Variants of a nanobody against an Acetobacter okinawensis LprI-like domain

The target was the lysozyme inhibitor LprI-like N-terminal domain-containing protein from Acetobacter okinawensis.

Target sequence: MSTGDAAQGVNYAMIACMTHEDTQQDKQLNQAYKATMSRLGPAQKTALRESERAWIKNRSAPCDKKLAGEDGQMAQVDAAGCHLDETINRIIFIENYK

Starting nanobody, numbered sequentially along the chain: QVQLQESGGGLVQAGGSLRLSCKASGIDFDLTLFTWYRQAPGKERELVALINHYNISLTVDSVKGRFTISRDNVQNTVYLEMNNLKPEDTAVYYCNAFSDGGTKHYWGQGTQVTVSS

Co-folded model of the target and the binder:
Amino acid sequence: MSTGDAAQGVNYAMIACMTHEDTQQDKQLNQAYKATMSRLGPAQKTALRESERAWIKNRSAPCDKKLAGEDGQMAQVDAAGCHLDETINRIIFIENYK
Amino acid sequence: QVQLQESGGGLVQAGGSLRLSCKASGIDFDLTLFTWYRQAPGKERELVALINHYNISLTVDSVKGRFTISRDNVQNTVYLEMNNLKPEDTAVYYCNAFSDGGTKHYWGQGTQVTVSS
């Protein structure tokens, strides 16, 4: 087992794949936000807007923690997966917002 | 139209430093994975470093601790800071953008880095 160029090629491919998927999910997030906002009353719109602003500000924080203390390429791969999961989870939250 | 313009290459003595820039236009910078590659004469193009829009990054082992990739989302520019340069780092350095839903690669023209002993 080595950390040579072949291993780095795999880690590159994983990060690229997860980055691409996150970009697609981010588009779905924007669509879900618009659809949900259109069905909410004024107080709920205000609350969701503020929640979304706060989430955007903080969306990276849990994933950045995966890079703390560990400097290996797997930590970067794990952080990429974390961002994707955060985006997907946010879509679910928005779609179920009441 | 997507354009990537590399700059900052040149001739430097071993132990010296250079900062490469890749300015991007016509692309959604905030959703793009950027990669630096290099190609030495007679060799295949090889990965050097990457960075995505969350600042998730990799630097290959051969340059780890010497090269740092970063991005400036206001200037739409990706940087490669190269320190403690060695003659083995001599190559044309290329910026690559992976965008358009993760299906298209865009390449710059390259910038020459030459490290004299």

All structures and effects on binding here were computed, and none was measured.

The first variant changed the binder's Y to H at position 54 and I to Q at position 56, both in CDR2, and G to T at position 102 in CDR3. The predicted effect was strongly negative, and the model could not place the binder reliably. Y54 had hydrogen-bonded to target D22 and R59 and rested against H83, while I56 lay against target I15, Q76, A79, A80 and H83. G102 only grazed target H20. A shorter ring and a polar amide may have suited these CDR2 sites poorly, though no edit was isolated. The starting design remained the current lead.

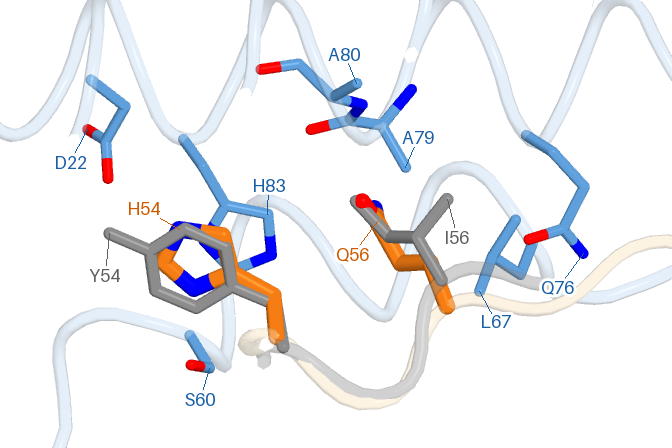
I56Q and Y54H overlaid on the earlier pose, with old side chains gray, new ones orange and target residues, including D22, Q76 and H83, blue. Each close-up shows one of several predicted models, with close polar atoms joined by dashes; the discussion ignores those that don't recur across predictions.

Next came three CDR2 edits: N to S at position 52, S to D at position 57 and L to A at position 58. Predicted binding was far weaker, with no dependable pose. N52 had hydrogen-bonded to target T19, S57 had made a backbone hydrogen bond to target Q76, and L58 had covered target N11, Y12, I15, Q73 and Q76. Alanine could hardly fill the leucine's space, which was one plausible cause among the three.

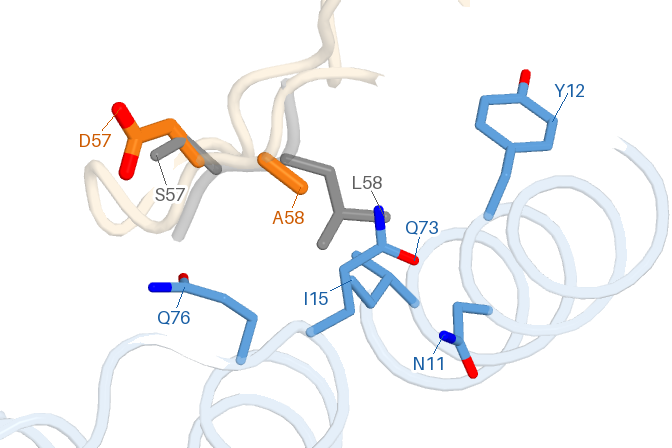
L58A and S57D on the earlier pose, near target N11, Y12, I15, Q73 and Q76.

A single CDR3 edit, D to F at position 100, had a large negative predicted effect. D100 had made no consistent contact with the target, so lost contacts did not explain why the variant lacked a reliable pose. A bulky ring may have crowded the interface or reshaped the loop.

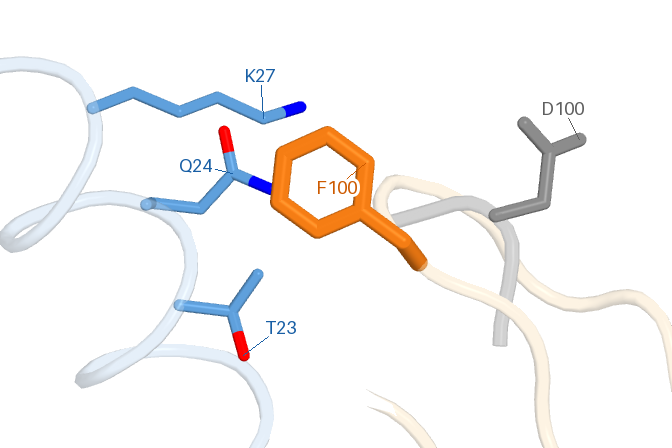
D100F on the earlier pose, beside target T23, Q24 and K27.

S to T at position 57 in CDR2 was paired with F to V at position 98 in CDR3. Predicted binding was stronger. T57 kept the backbone hydrogen bond to target Q76, neither residue at 98 touched the target steadily, and binder L33 in CDR1 gained a contact with target T19. The branched side chains might have settled the loops differently, but the contacts did not show which edit mattered. This variant became the current lead.

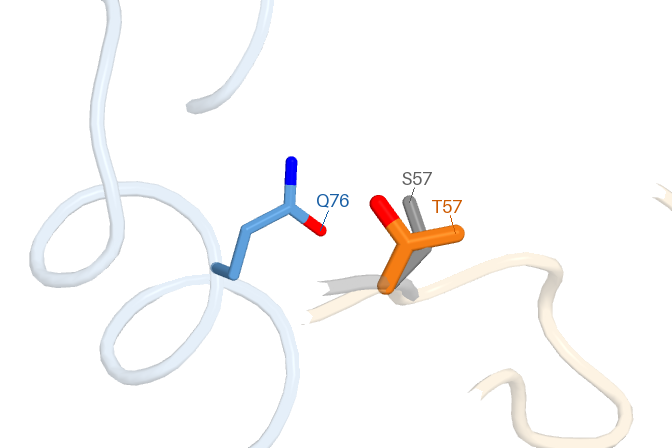
S57T beside target Q76.

The following variant changed Y to L at position 54, I to L at position 56 and L to T at position 58. Its predicted effect was sharply negative, and its placement was uncertain. Leucine could not make the side-chain hydrogen bonds of Y54 to target D22 and R59. L56 altered the branching next to target I15, A79 and A80, and T58 offered less nonpolar surface to target Y12 and I15. Any of these could have contributed.

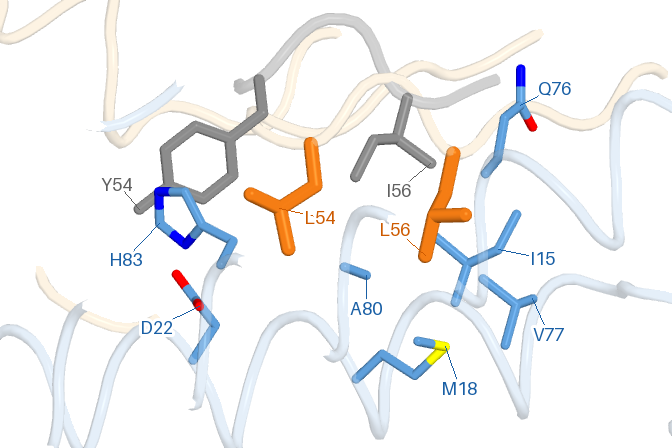
Y54L and I56L with target residues including I15, D22, Q76, A80 and H83.

With Y to G at position 54 and T to P at position 57, predicted binding fell far below that of the current lead. No trustworthy pose emerged. Glycine removed the whole side chain that had met target D22, R59 and H83. Proline restricts the backbone and lacks an amide hydrogen, so it may also have disrupted the hydrogen bond from position 57 to target Q76.

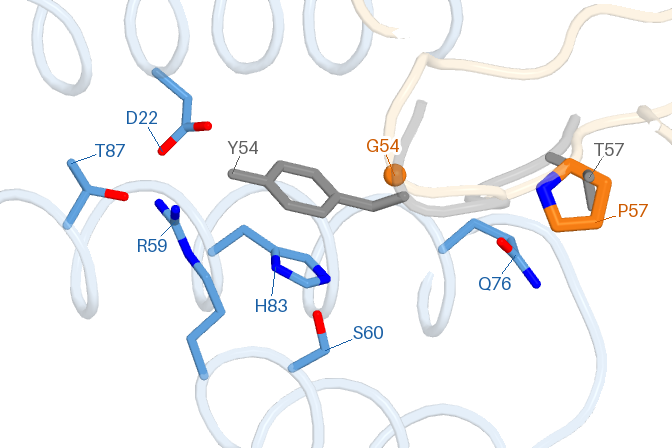
Y54G and T57P on the earlier pose, near target D22, R59, Q76 and H83.

D to F at position 100 was then tried on the current lead, and the predicted effect was again strongly negative. In this background D100 touched target T23 and formed a salt bridge with target K27. Phenylalanine could not pair with that charge, and the complex became uncertain. The same edit had fared as badly without a steady salt bridge to lose, however, which suggested that the ring itself was the difficulty.

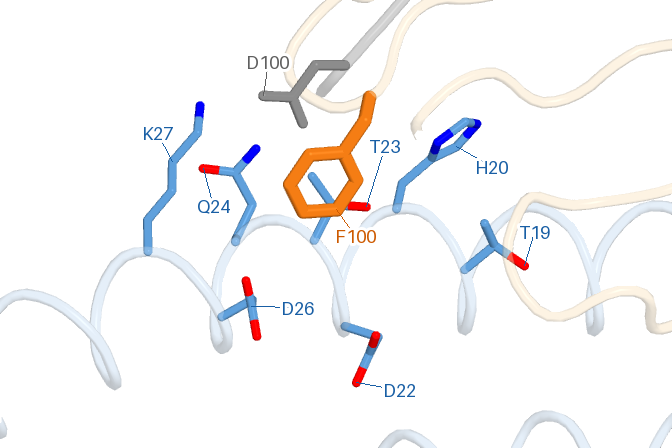
D100F on the earlier pose, among target residues including H20, T23, Q24 and K27.

Another variant combined Y to N at position 54, T to V at position 57 and D to Y at position 100. Predicted binding was much weaker, without a credible pose. Asparagine can hydrogen-bond but was probably too short to reach target D22 and R59 as tyrosine had. Valine kept the shape of T57 without its hydroxyl, and Y100 put another ring where aspartate had met target T23 and K27. The effects could not be separated.

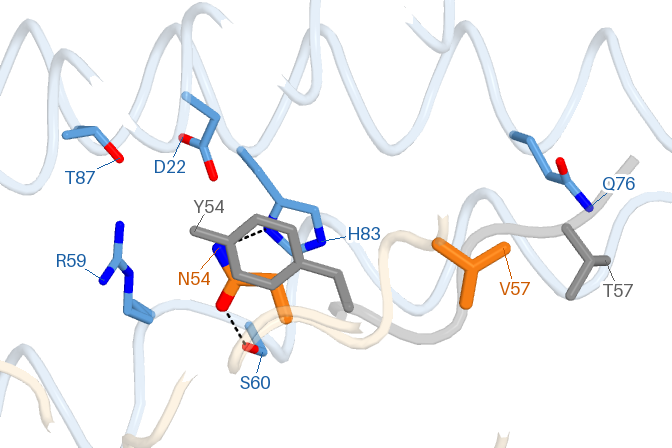
Y54N and T57V near target D22, R59, Q76 and H83.

H to K at position 53 in CDR2 gave a positive predicted effect. H53 had only brushed target T19, D22 and T23. K53 lay against T19 and D22, formed a salt bridge with D22 and hydrogen-bonded to T23. A long, flexible side chain with a positive tip appeared to suit this acidic, polar stretch of helix better than histidine did. The edit was carried into the current lead.

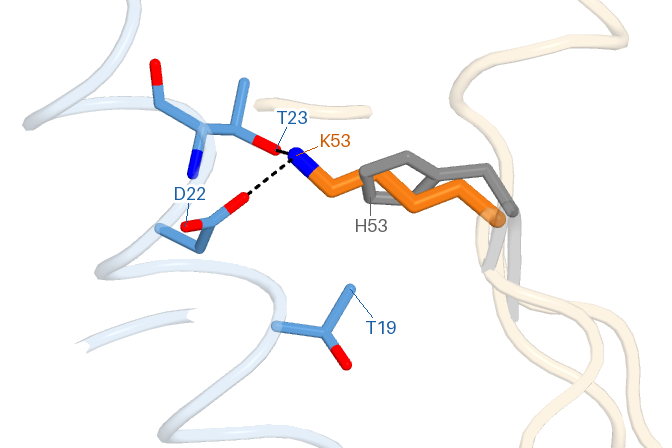
H53K beside target T19, D22 and T23.

Changing N to S at position 55 left predicted binding about the same. Although it sat in CDR2 between Y54 and I56, neither side chain made lasting contact with the target. One small polar residue seemed to serve as well as the other, and the current lead kept N55.

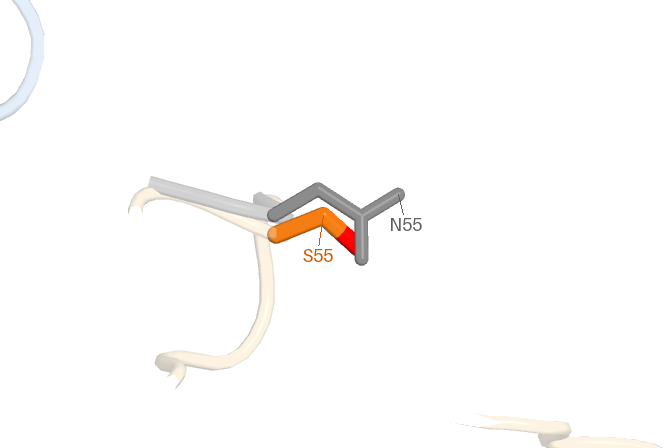
N55S, with no target residue close enough to be drawn.

In CDR3, S to D at position 99 was combined with D to F at position 100. The predicted effect was heavily negative, and the binder had no well-defined placement. S99 had made no steady target contact, while D100 now hydrogen-bonded to target H20 through its backbone. Moving the acid one position along did not compensate for the phenylalanine.

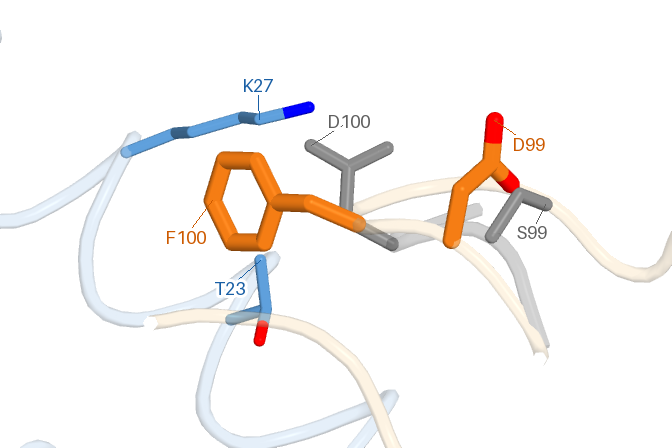
D100F and S99D on the earlier pose, near target T23 and K27.

On its own in the current lead, D to F at position 100 also made predicted binding far weaker. The pose was once more unreliable, so D99 was not needed for a loss of this size. A backbone hydrogen bond such as that to target H20 does not require aspartate, but it does depend on the loop's position, which the ring may have disturbed.

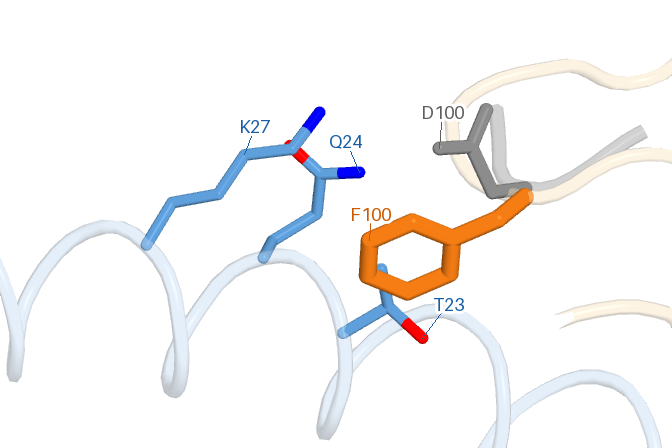
D100F on the earlier pose, next to target T23, Q24 and K27.

D to W at position 100 came with G to V at position 101. The pair had a large negative predicted effect and yielded no convincing pose. Both original residues had made backbone hydrogen bonds to target H20. A still larger ring beside a branched side chain probably made that close approach difficult.

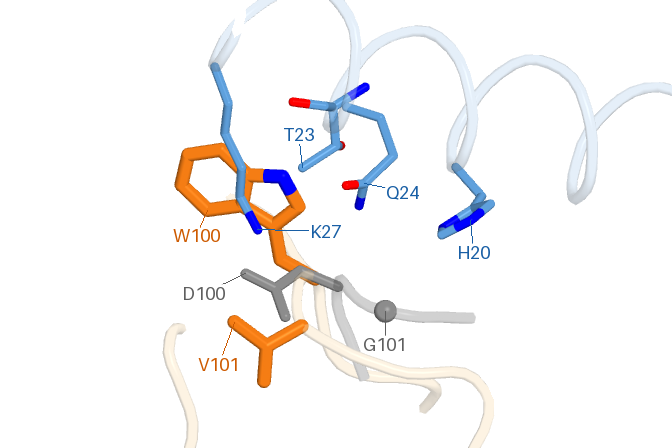
D100W and G101V on the earlier pose, near target H20, T23, Q24 and K27.

The next variant changed D to G at position 100, G to S at position 101 and T to D at position 103. Predicted binding became stronger. G100 kept the backbone hydrogen bond to target H20, while S101 lost its own and only lightly touched target H20 and Q24. Position 103 had no steady contact before or after. The acid at 100 was therefore dispensable in this combination, consistent with a site that preferred little bulk. The contacts did not explain the gain or assign it to one edit, and all three entered the current lead.

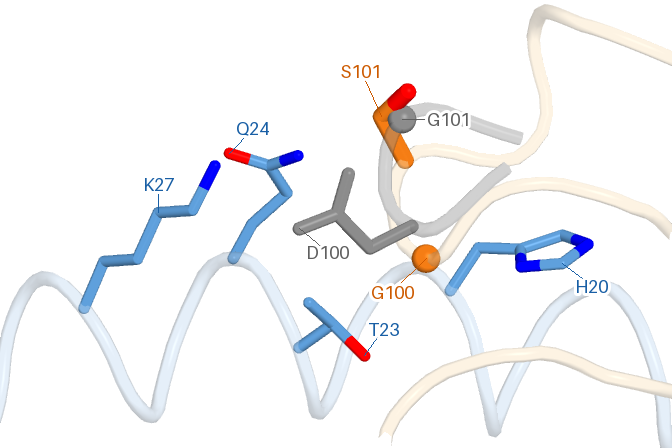
D100G and G101S beside target H20, T23, Q24 and K27.

In CDR1, L to T at position 33 weakened predicted binding greatly. L33 had rested against target A16 and H20, and with threonine the model found no secure pose. The shorter, more polar side chain probably could not cover this part of the helix, so leucine stayed.

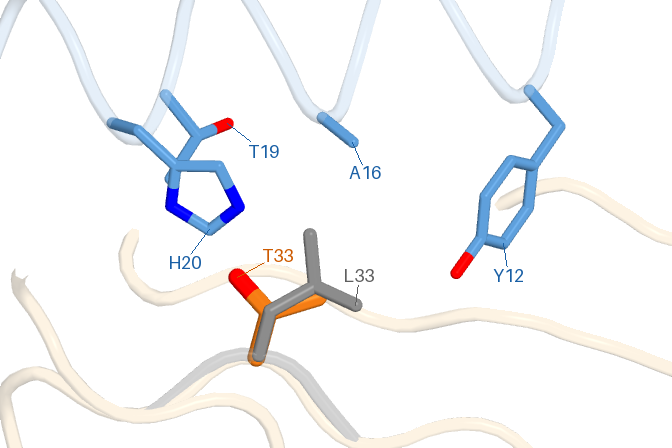
L33T on the earlier pose, near target Y12, A16, T19 and H20.

T to V at position 59 in CDR2 had an essentially neutral predicted effect. Both residues hydrogen-bonded to target Q73 through the backbone, so the threonine hydroxyl appeared unnecessary. The current lead kept T59.

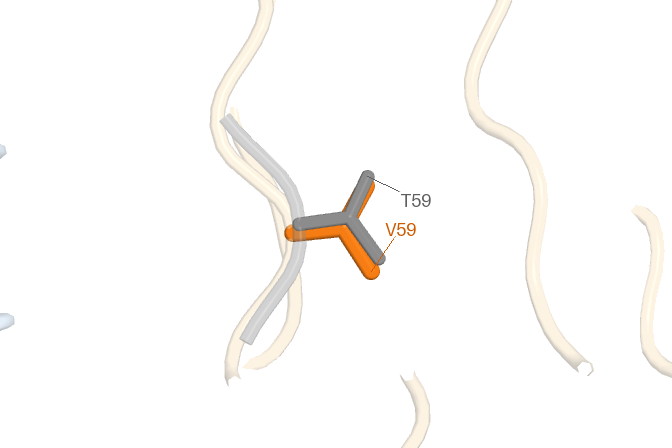
T59V, with no target residue near enough to be shown.

The best design overall carried H to K at position 53, S to T at position 57, F to V at position 98, D to G at position 100, G to S at position 101 and T to D at position 103. Its predicted binding was far stronger than that of the start, and its interface was modelled with confidence.

Final sequence: QVQLQESGGGLVQAGGSLRLSCKASGIDFDLTLFTWYRQAPGKERELVALINKYNITLTVDSVKGRFTISRDNVQNTVYLEMNNLKPEDTAVYYCNAVSGSGDKHYWGQGTQVTVSS

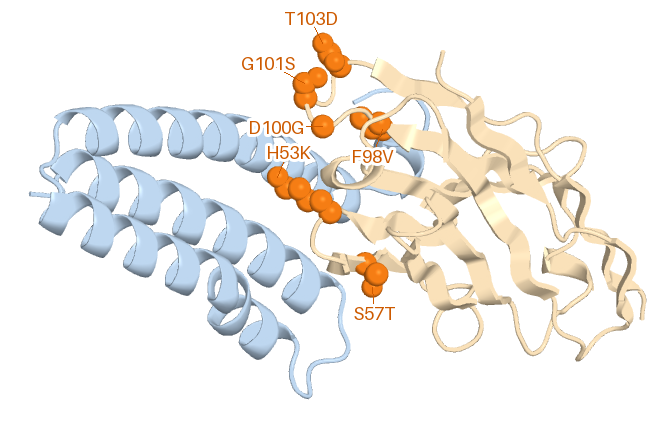
The final complex, with the target pale blue, the binder pale orange and side chains that differ from the start as orange spheres.

The predictions favored a binder that covered this mostly helical surface with nonpolar side chains, largely from CDR2 and its neighbors. Binder L47, L50 and L58 met target Y12, I56 lay against target I15, A79 and A80, and L33 covered target A16 and H20. On the polar side, they favored N52 at target T19, a long positive K53 at target D22 and T23, and the hydrogen-bonding aromatic Y54 at target D22, R59 and H83. Binder T57, T59 and G100 made backbone hydrogen bonds to target Q76, Q73 and H20, respectively. Binder V98 also touched target H20, while framework V60 and K64 reached target Q8 and the backbone of D71.

The predictions argued most clearly for lysine at 53, leucine over threonine at 33, and a small residue rather than an aromatic ring at 100. They also discouraged replacing Y54, I56 or L58, although those positions were only changed alongside other edits. Conservative swaps at 55 and 59 made little predicted difference.